Redesigning a nanobody against a Piromyces CAP-Gly domain-containing protein

Target sequence: MASRKRLSSMSSTSSNNEEIPINSIVKVKSTGLEGILLYAGKTDFKDGIWYGIRLFNEGQGKNNGSVNGVYYFDCPPNSGVFVLRKNIELIEAYNPAPVVNQFTPPQSPYGIT

Starting nanobody: DVQLQESGGGLVQAGGSLRLSCAASGSISSFKVIGWWRQAPGKEREFVARIFRGGRTQLADSVKGRFTISIDSAENTLALQMNRLKPEDTAVYYCFAYDSRSYWGQGTQVTVSS

Both chains are numbered sequentially, without an antibody scheme. All structures and binding effects here are computed estimates, not measurements.

The site spans target strands and neighbouring loops. On the strands, binder Val33 meets Ile25, Trp37 and Arg50 meet Glu34, and Phe52 and Arg56 meet Ile91 and Glu92. Binder Phe96, Tyr98 and Trp104 gather around the target's loop residue Phe56. Each candidate is built on the working design, meaning the best so far.

1. Next to the working design, the F96L candidate is predicted to bind far worse. Binder Phe96 in CDR3 rests against target Phe56, and with leucine there no reliable binding mode emerges. In this setting, the larger ring may be needed to hold that contact.

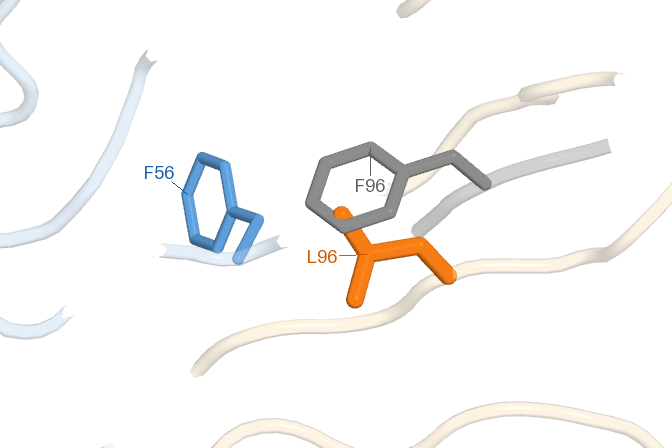
F96L beside target Phe56, with the old side chain gray, the new one orange and target residues blue. Dashes in these pictures mark polar contacts in a single prediction; the text goes by what most predictions agree on, which may be fewer bonds.

2. For R50Y, the computed effect on binding is negative. Binder Arg50 in CDR2 forms a salt bridge with target Glu34. Tyrosine instead hydrogen-bonds to the target's Asn23 backbone and lies against Ile36, in a different pose. These contacts apparently do not repay the lost charge pair.

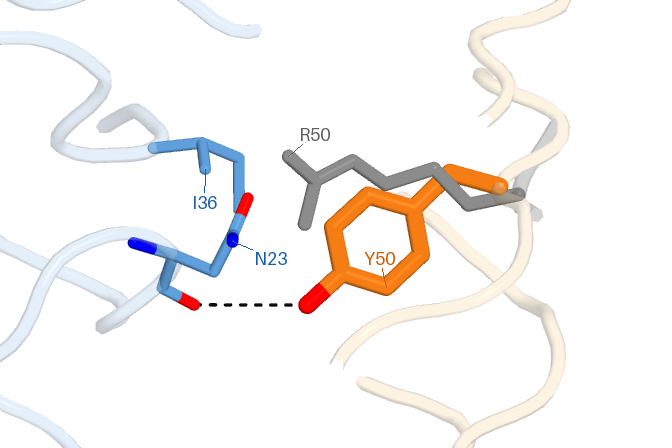
R50Y with target Asn23 and Ile36, the old binder overlaid on the new pose.

3. R53L/R56N is expected to weaken binding. In CDR2, Arg53 has no stable partner, while Arg56 bonds to the target's Ile91 backbone and pairs with Glu92. The binder docks differently, with Leu53 grazing target Phe56 and Asn57, and Asn56 hydrogen-bonding to target Glu58. Losing Arg56's contacts is the likelier cost, though neither replacement is isolated.

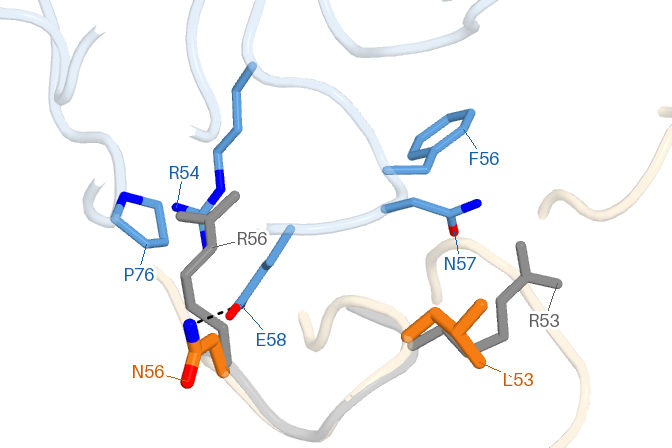
R53L/R56N near target Phe56, Asn57 and Glu58, the old binder overlaid on the new pose.

4. Given K32Q/Y98A/S100P, the candidate is expected to far surpass the working design. In CDR1, Lys32 only brushes target Tyr94, whereas glutamine sits against Ile25 and Tyr94 and bonds to the Asn23 backbone. In CDR3, Ala98 gives up tyrosine's packing with target Ile36 and Phe56, keeping a faint touch on the latter. Ser100 merely skims target Arg54; Pro100 makes a backbone hydrogen bond to it and meets Asn23 and Ile36.

The pose shifts, adding contacts from binder Glu44 to target Gln60, Phe52 to Ile25, and Arg53 to the Asn95 backbone. Less bulk and a stiffer CDR3 may allow better seating, but credit belongs to the set. All three replacements carry forward.

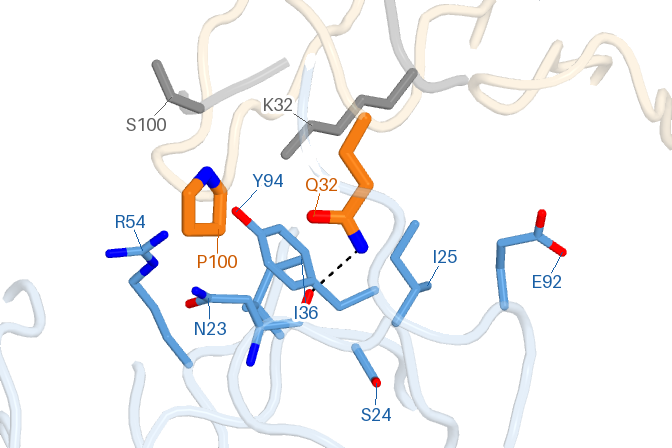
K32Q/S100P among target Asn23, Ile25, Ile36, Arg54 and Tyr94.

5. Put simply, G54D/R56I makes predicted binding much weaker, with no dependable docking arrangement. Isoleucine cannot reproduce binder Arg56's bonds to target Ile91 and Glu92. Aspartate replaces a flexible CDR2 glycine beside target Asn95 and could bring negative charge near Glu92. Either might be responsible.

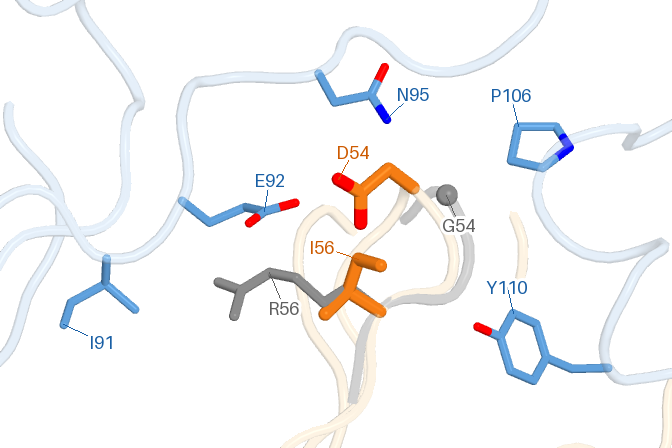
G54D/R56I near target Ile91, Glu92 and Asn95, the candidate overlaid on the earlier pose.

6. Compared with the working design, R53I is predicted to bind worse. Binder Arg53 now hydrogen-bonds with target Asn95 and lies along Asn95, Pro96 and Ala97. Isoleucine keeps no lasting contact, suggesting that this loop suits a long, polar side chain better than a branched hydrocarbon.

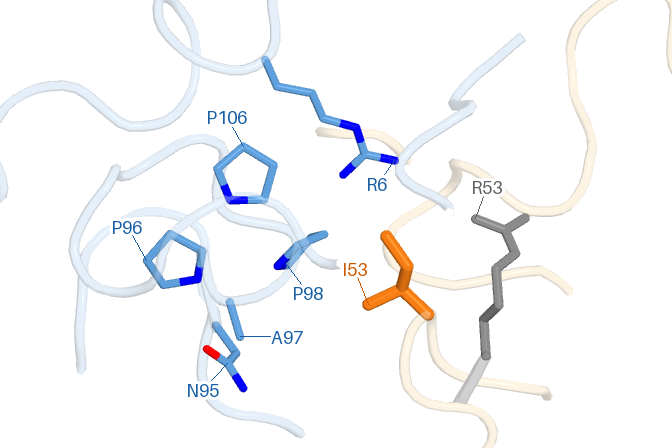
R53I beside target Asn95, Pro96 and Ala97.

7. The computed outcome of R50L/R53Y/F96Y is strongly negative, and the complex is too uncertain to assign contacts. Leucine removes the charge that pairs with target Glu34, Tyr53 replaces the arginine along the Asn95 loop, and Tyr96 adds a hydroxyl near target Phe56. Their individual costs cannot be separated.

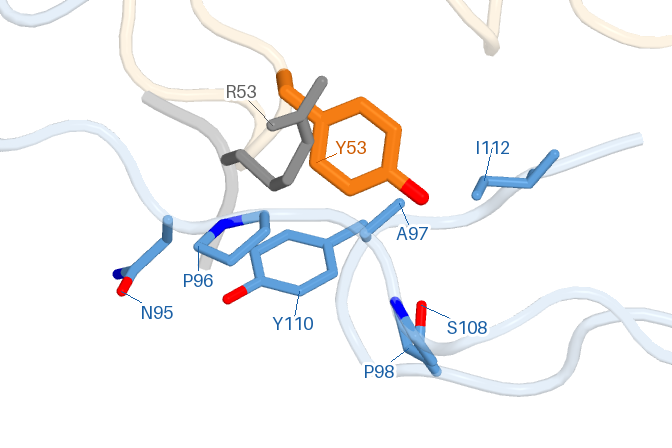
R53Y near target Asn95, Pro96 and Ala97.

8. F96L is expected to improve binding. Leucine contacts target Phe56 just as phenylalanine does, so the contacts alone do not explain the gain. This is the same replacement as in candidate 1; the reshaped CDR3 and shifted pose may now suit a smaller hydrophobic residue. Leu96 joins the working design.

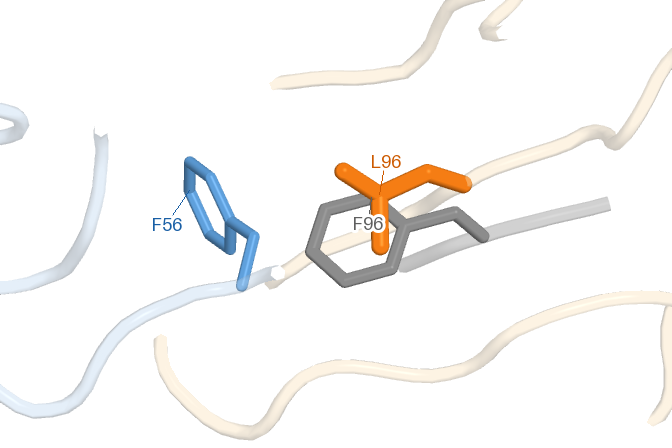
F96L against target Phe56.

9. With R53I/L96F/S102R, the candidate is expected to fall far short of the working design. Ile53 touches target Asn95 and Ala97 without arginine's hydrogen bonds, and Phe96 still meets target Phe56. In CDR3, Ser102's light contact gives way to an arginine that bonds to the target's Leu55 and Phe56 backbones and pairs with Glu58, but approaches the like-charged Arg54.

Binder Gln32 trades its bond to target Asn23 for one to Asn95, and binder Trp37 leaves Glu34. Charge repulsion may contribute, but Ile53 and Phe96 are already disfavored in candidates 6 and 8.

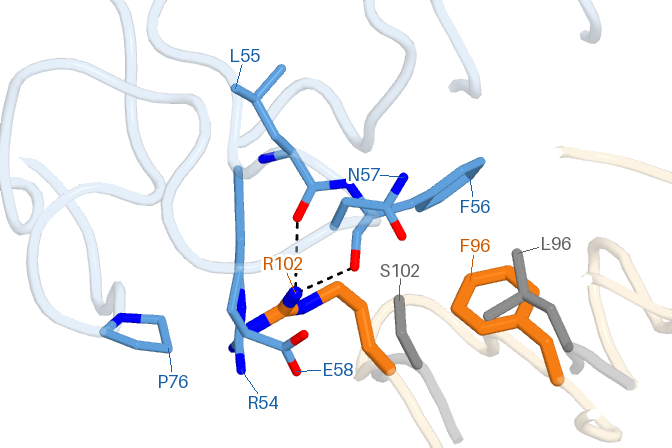
L96F/S102R with target Arg54, Leu55, Phe56 and Glu58.

10. In short, R53N/G54S loosens the modelled grip. Binder Asn53 retains a hydrogen bond to the target's Asn95 backbone but loses arginine's packing along the loop. Ser54 adds a bond to target Glu92 that glycine lacks. Polarity without arginine's length may be insufficient, although the serine could carry its own cost.

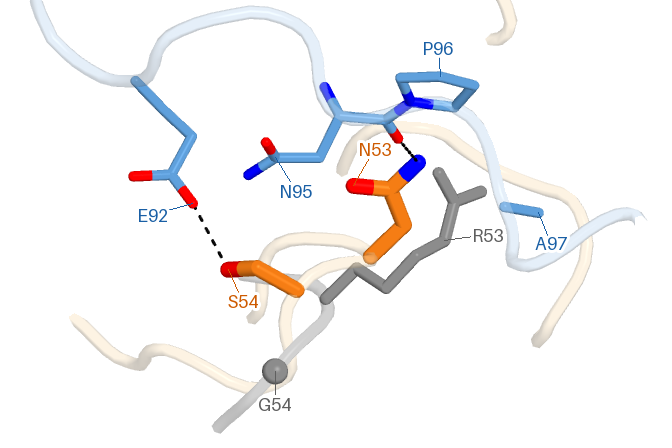
R53N/G54S near target Glu92, Asn95, Pro96 and Ala97.

11. Next to the working design, R50N/L96W/S102D is predicted to bind far worse, leaving no trustworthy pose. Asparagine cannot form the salt bridge to target Glu34, and tryptophan may crowd target Phe56. Binder Asp102 could in principle pair with target Arg54, but any benefit is hidden in this combination.

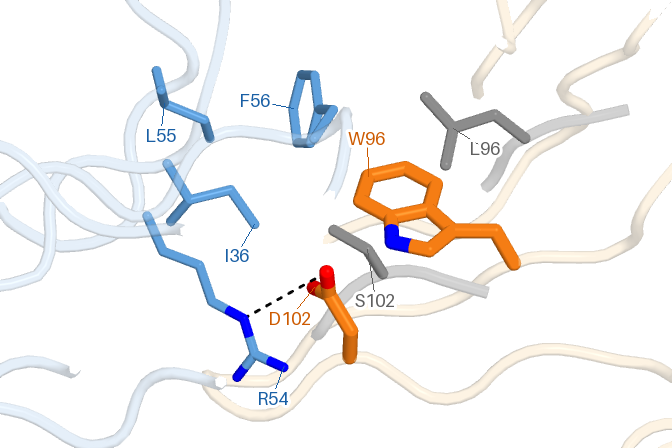
L96W/S102D near target Ile36, Arg54 and Phe56.

12. For Q32K/R53K/A98Y, the computed effect is a large loss, with the binder's placement unresolved. Two of candidate 4's replacements are reversed, removing the glutamine that meets target Asn23, Ile25 and Tyr94 and restoring bulk near target Phe56. Lys53 keeps the charge but lacks arginine's flat, hydrogen-bonding head. Any of these could matter.

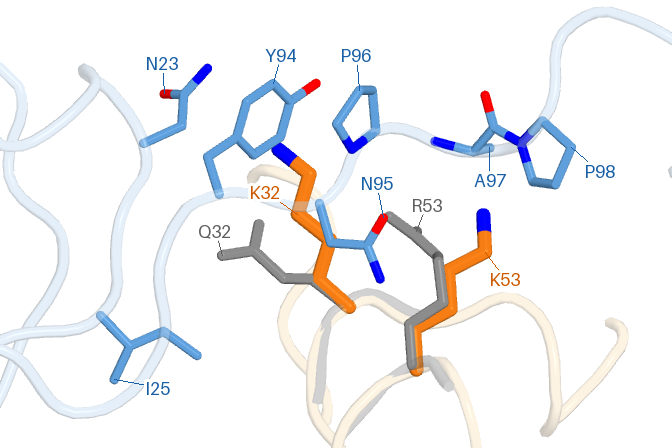
Q32K/R53K near target Asn23, Ile25, Tyr94 and Asn95, the candidate overlaid on the earlier pose.

13. R53M/Q58W is expected to weaken binding sharply, and no convincing complex forms. Methionine offers length without arginine's hydrogen-bond donors for the target's Asn95 loop. Tryptophan adds bulk in CDR2 where Gln58 only grazes target Ile91, so crowding is also possible.

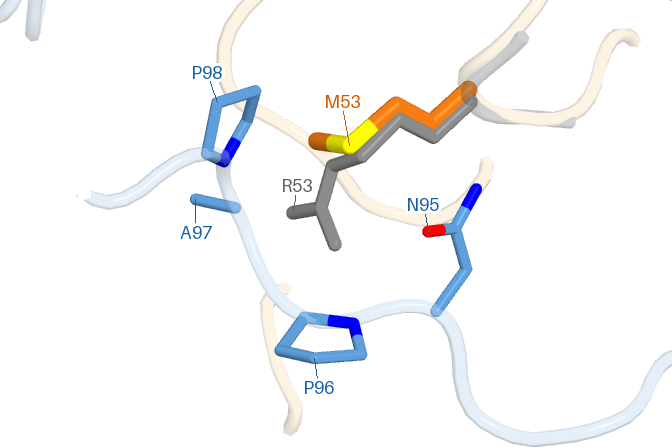
R53M near target Asn95, Pro96 and Ala97, the candidate overlaid on the earlier pose.

14. Given S27M/R53L, predicted binding falls well below that of the working design. CDR1 position 27 has no consistent target contact with either side chain. Leu53 only skims target Glu92 and the Asn95 loop, while binder Gln32 loses its bond to Asn23 and Pro100 leaves Ile36. The contacts point toward position 53 without proving it.

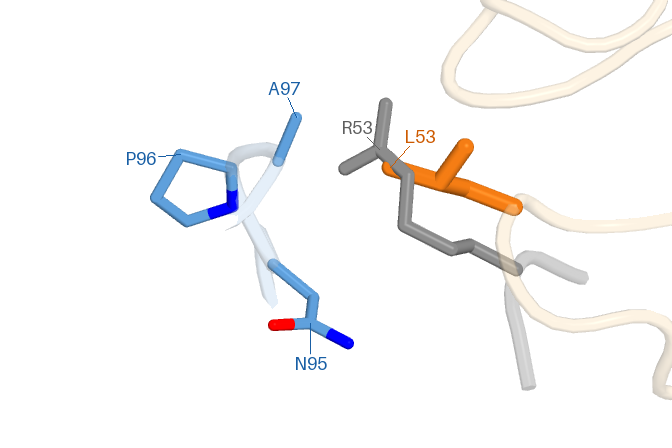
R53L beside target Asn95, Pro96 and Ala97.

15. Put simply, D99G/S102V tightens predicted binding. In CDR3, Asp99 has no regular partner, and glycine just reaches target Ile36. Val102 settles against target Arg54 and Phe56, which serine only brushes. As the pose shifts, binder Ala98 closes on Phe56, Gln32 switches from Asn23 to Asn95, and Pro100 loosens from Asn23 and Ile36. Better nonpolar packing and a more flexible loop may both help. The pair carries forward.

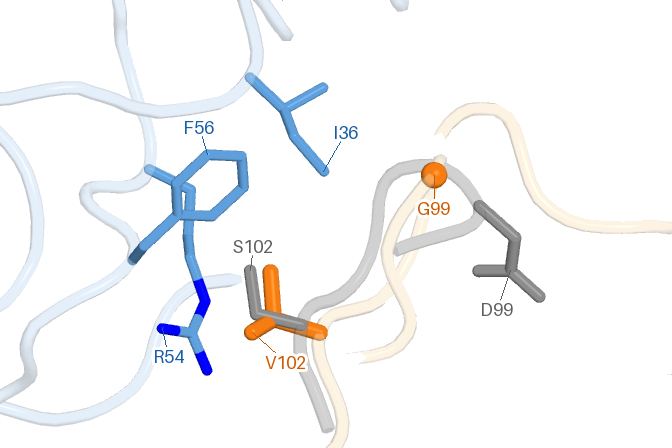
D99G/S102V with target Ile36, Arg54 and Phe56, the old binder overlaid on the new pose.

16. Against the working design, F52L is predicted to bind far worse. Binder Phe52 in CDR2 spans target Ile25, Ile91 and Glu92, but leucine retains only Glu92. The pose moves, and binder Arg53 loses some of its hold on Asn95, though Gln32 gains contacts with target Ile25 and Ala93. The broad ring seems necessary to cover both isoleucines.

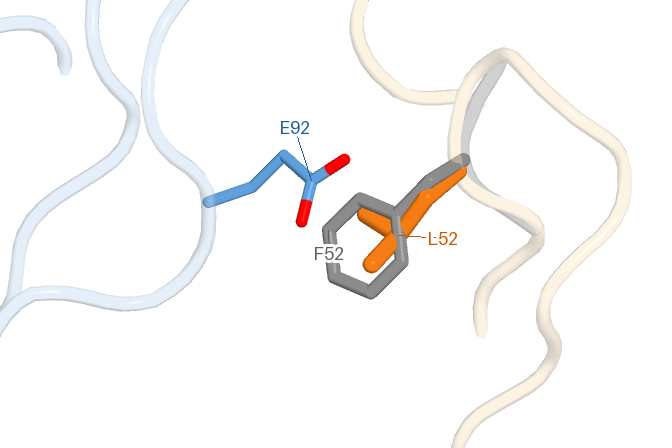
F52L beside target Glu92, the old binder overlaid on the new pose.

17. The computed result of R53H/P100V is strongly negative. His53 loses arginine's hydrogen bonds, only glancing off target Asn95, Pro98 and Phe103. Val100 exchanges proline's light contacts with target Asn23, Ile36 and Leu38 for a faint one with Arg54. In the shifted pose, binder Gln32 loses packing with Asn95 and Arg45 its backbone bond to Asn57. Shorter reach and lost proline rigidity are both plausible causes.

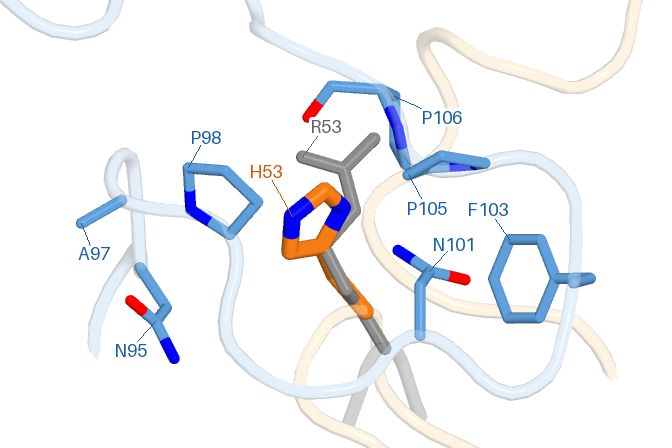
R53H near target Asn95, Pro98 and Phe103.

The best design overall is candidate 15, carrying K32Q/F96L/Y98A/D99G/S100P/S102V. It is predicted to bind far better than the start, with a confidently modelled interface.

Final sequence: DVQLQESGGGLVQAGGSLRLSCAASGSISSFQVIGWWRQAPGKEREFVARIFRGGRTQLADSVKGRFTISIDSAENTLALQMNRLKPEDTAVYYCLAAGPRVYWGQGTQVTVSS

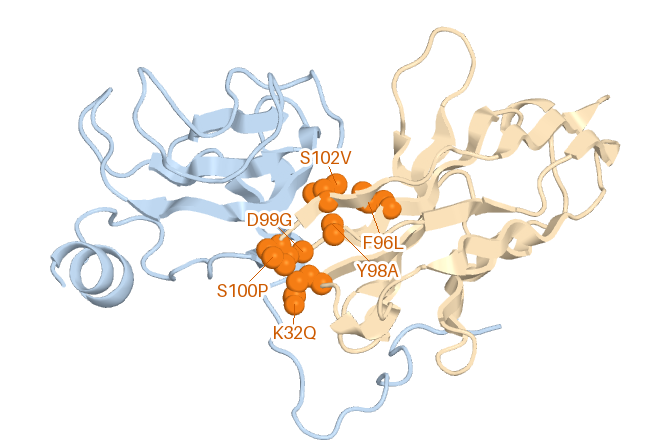
The final complex, with the target pale blue, the binder pale orange and side chains that differ from the start as orange spheres.

The predictions favor a nonpolar cradle for target Phe56: compact binder Leu96, Ala98 and Val102 between framework Trp37 and Trp104, with Gly99 and Pro100 in the loop. Leucine at 96 is favored only after the changes of candidate 4. On the target's strands, they favor aromatic Phe52 across Ile25 and Ile91, with Val33 alongside, and binder Arg50 and Arg56 paired with Glu34 and Glu92. The target's Asn95 loop suits hydrogen-bonding Gln32 and long Arg53, while framework Glu44 and Arg45 bond to target Gln60 and Asn57.

The predictions argue against shrinking binder Phe52 or replacing Arg50, Arg53 or Arg56, although Arg56 is only changed in combination. Extra bulk at binder positions 96 and 98 and positive charge beside target Arg54 are more tentative things to avoid.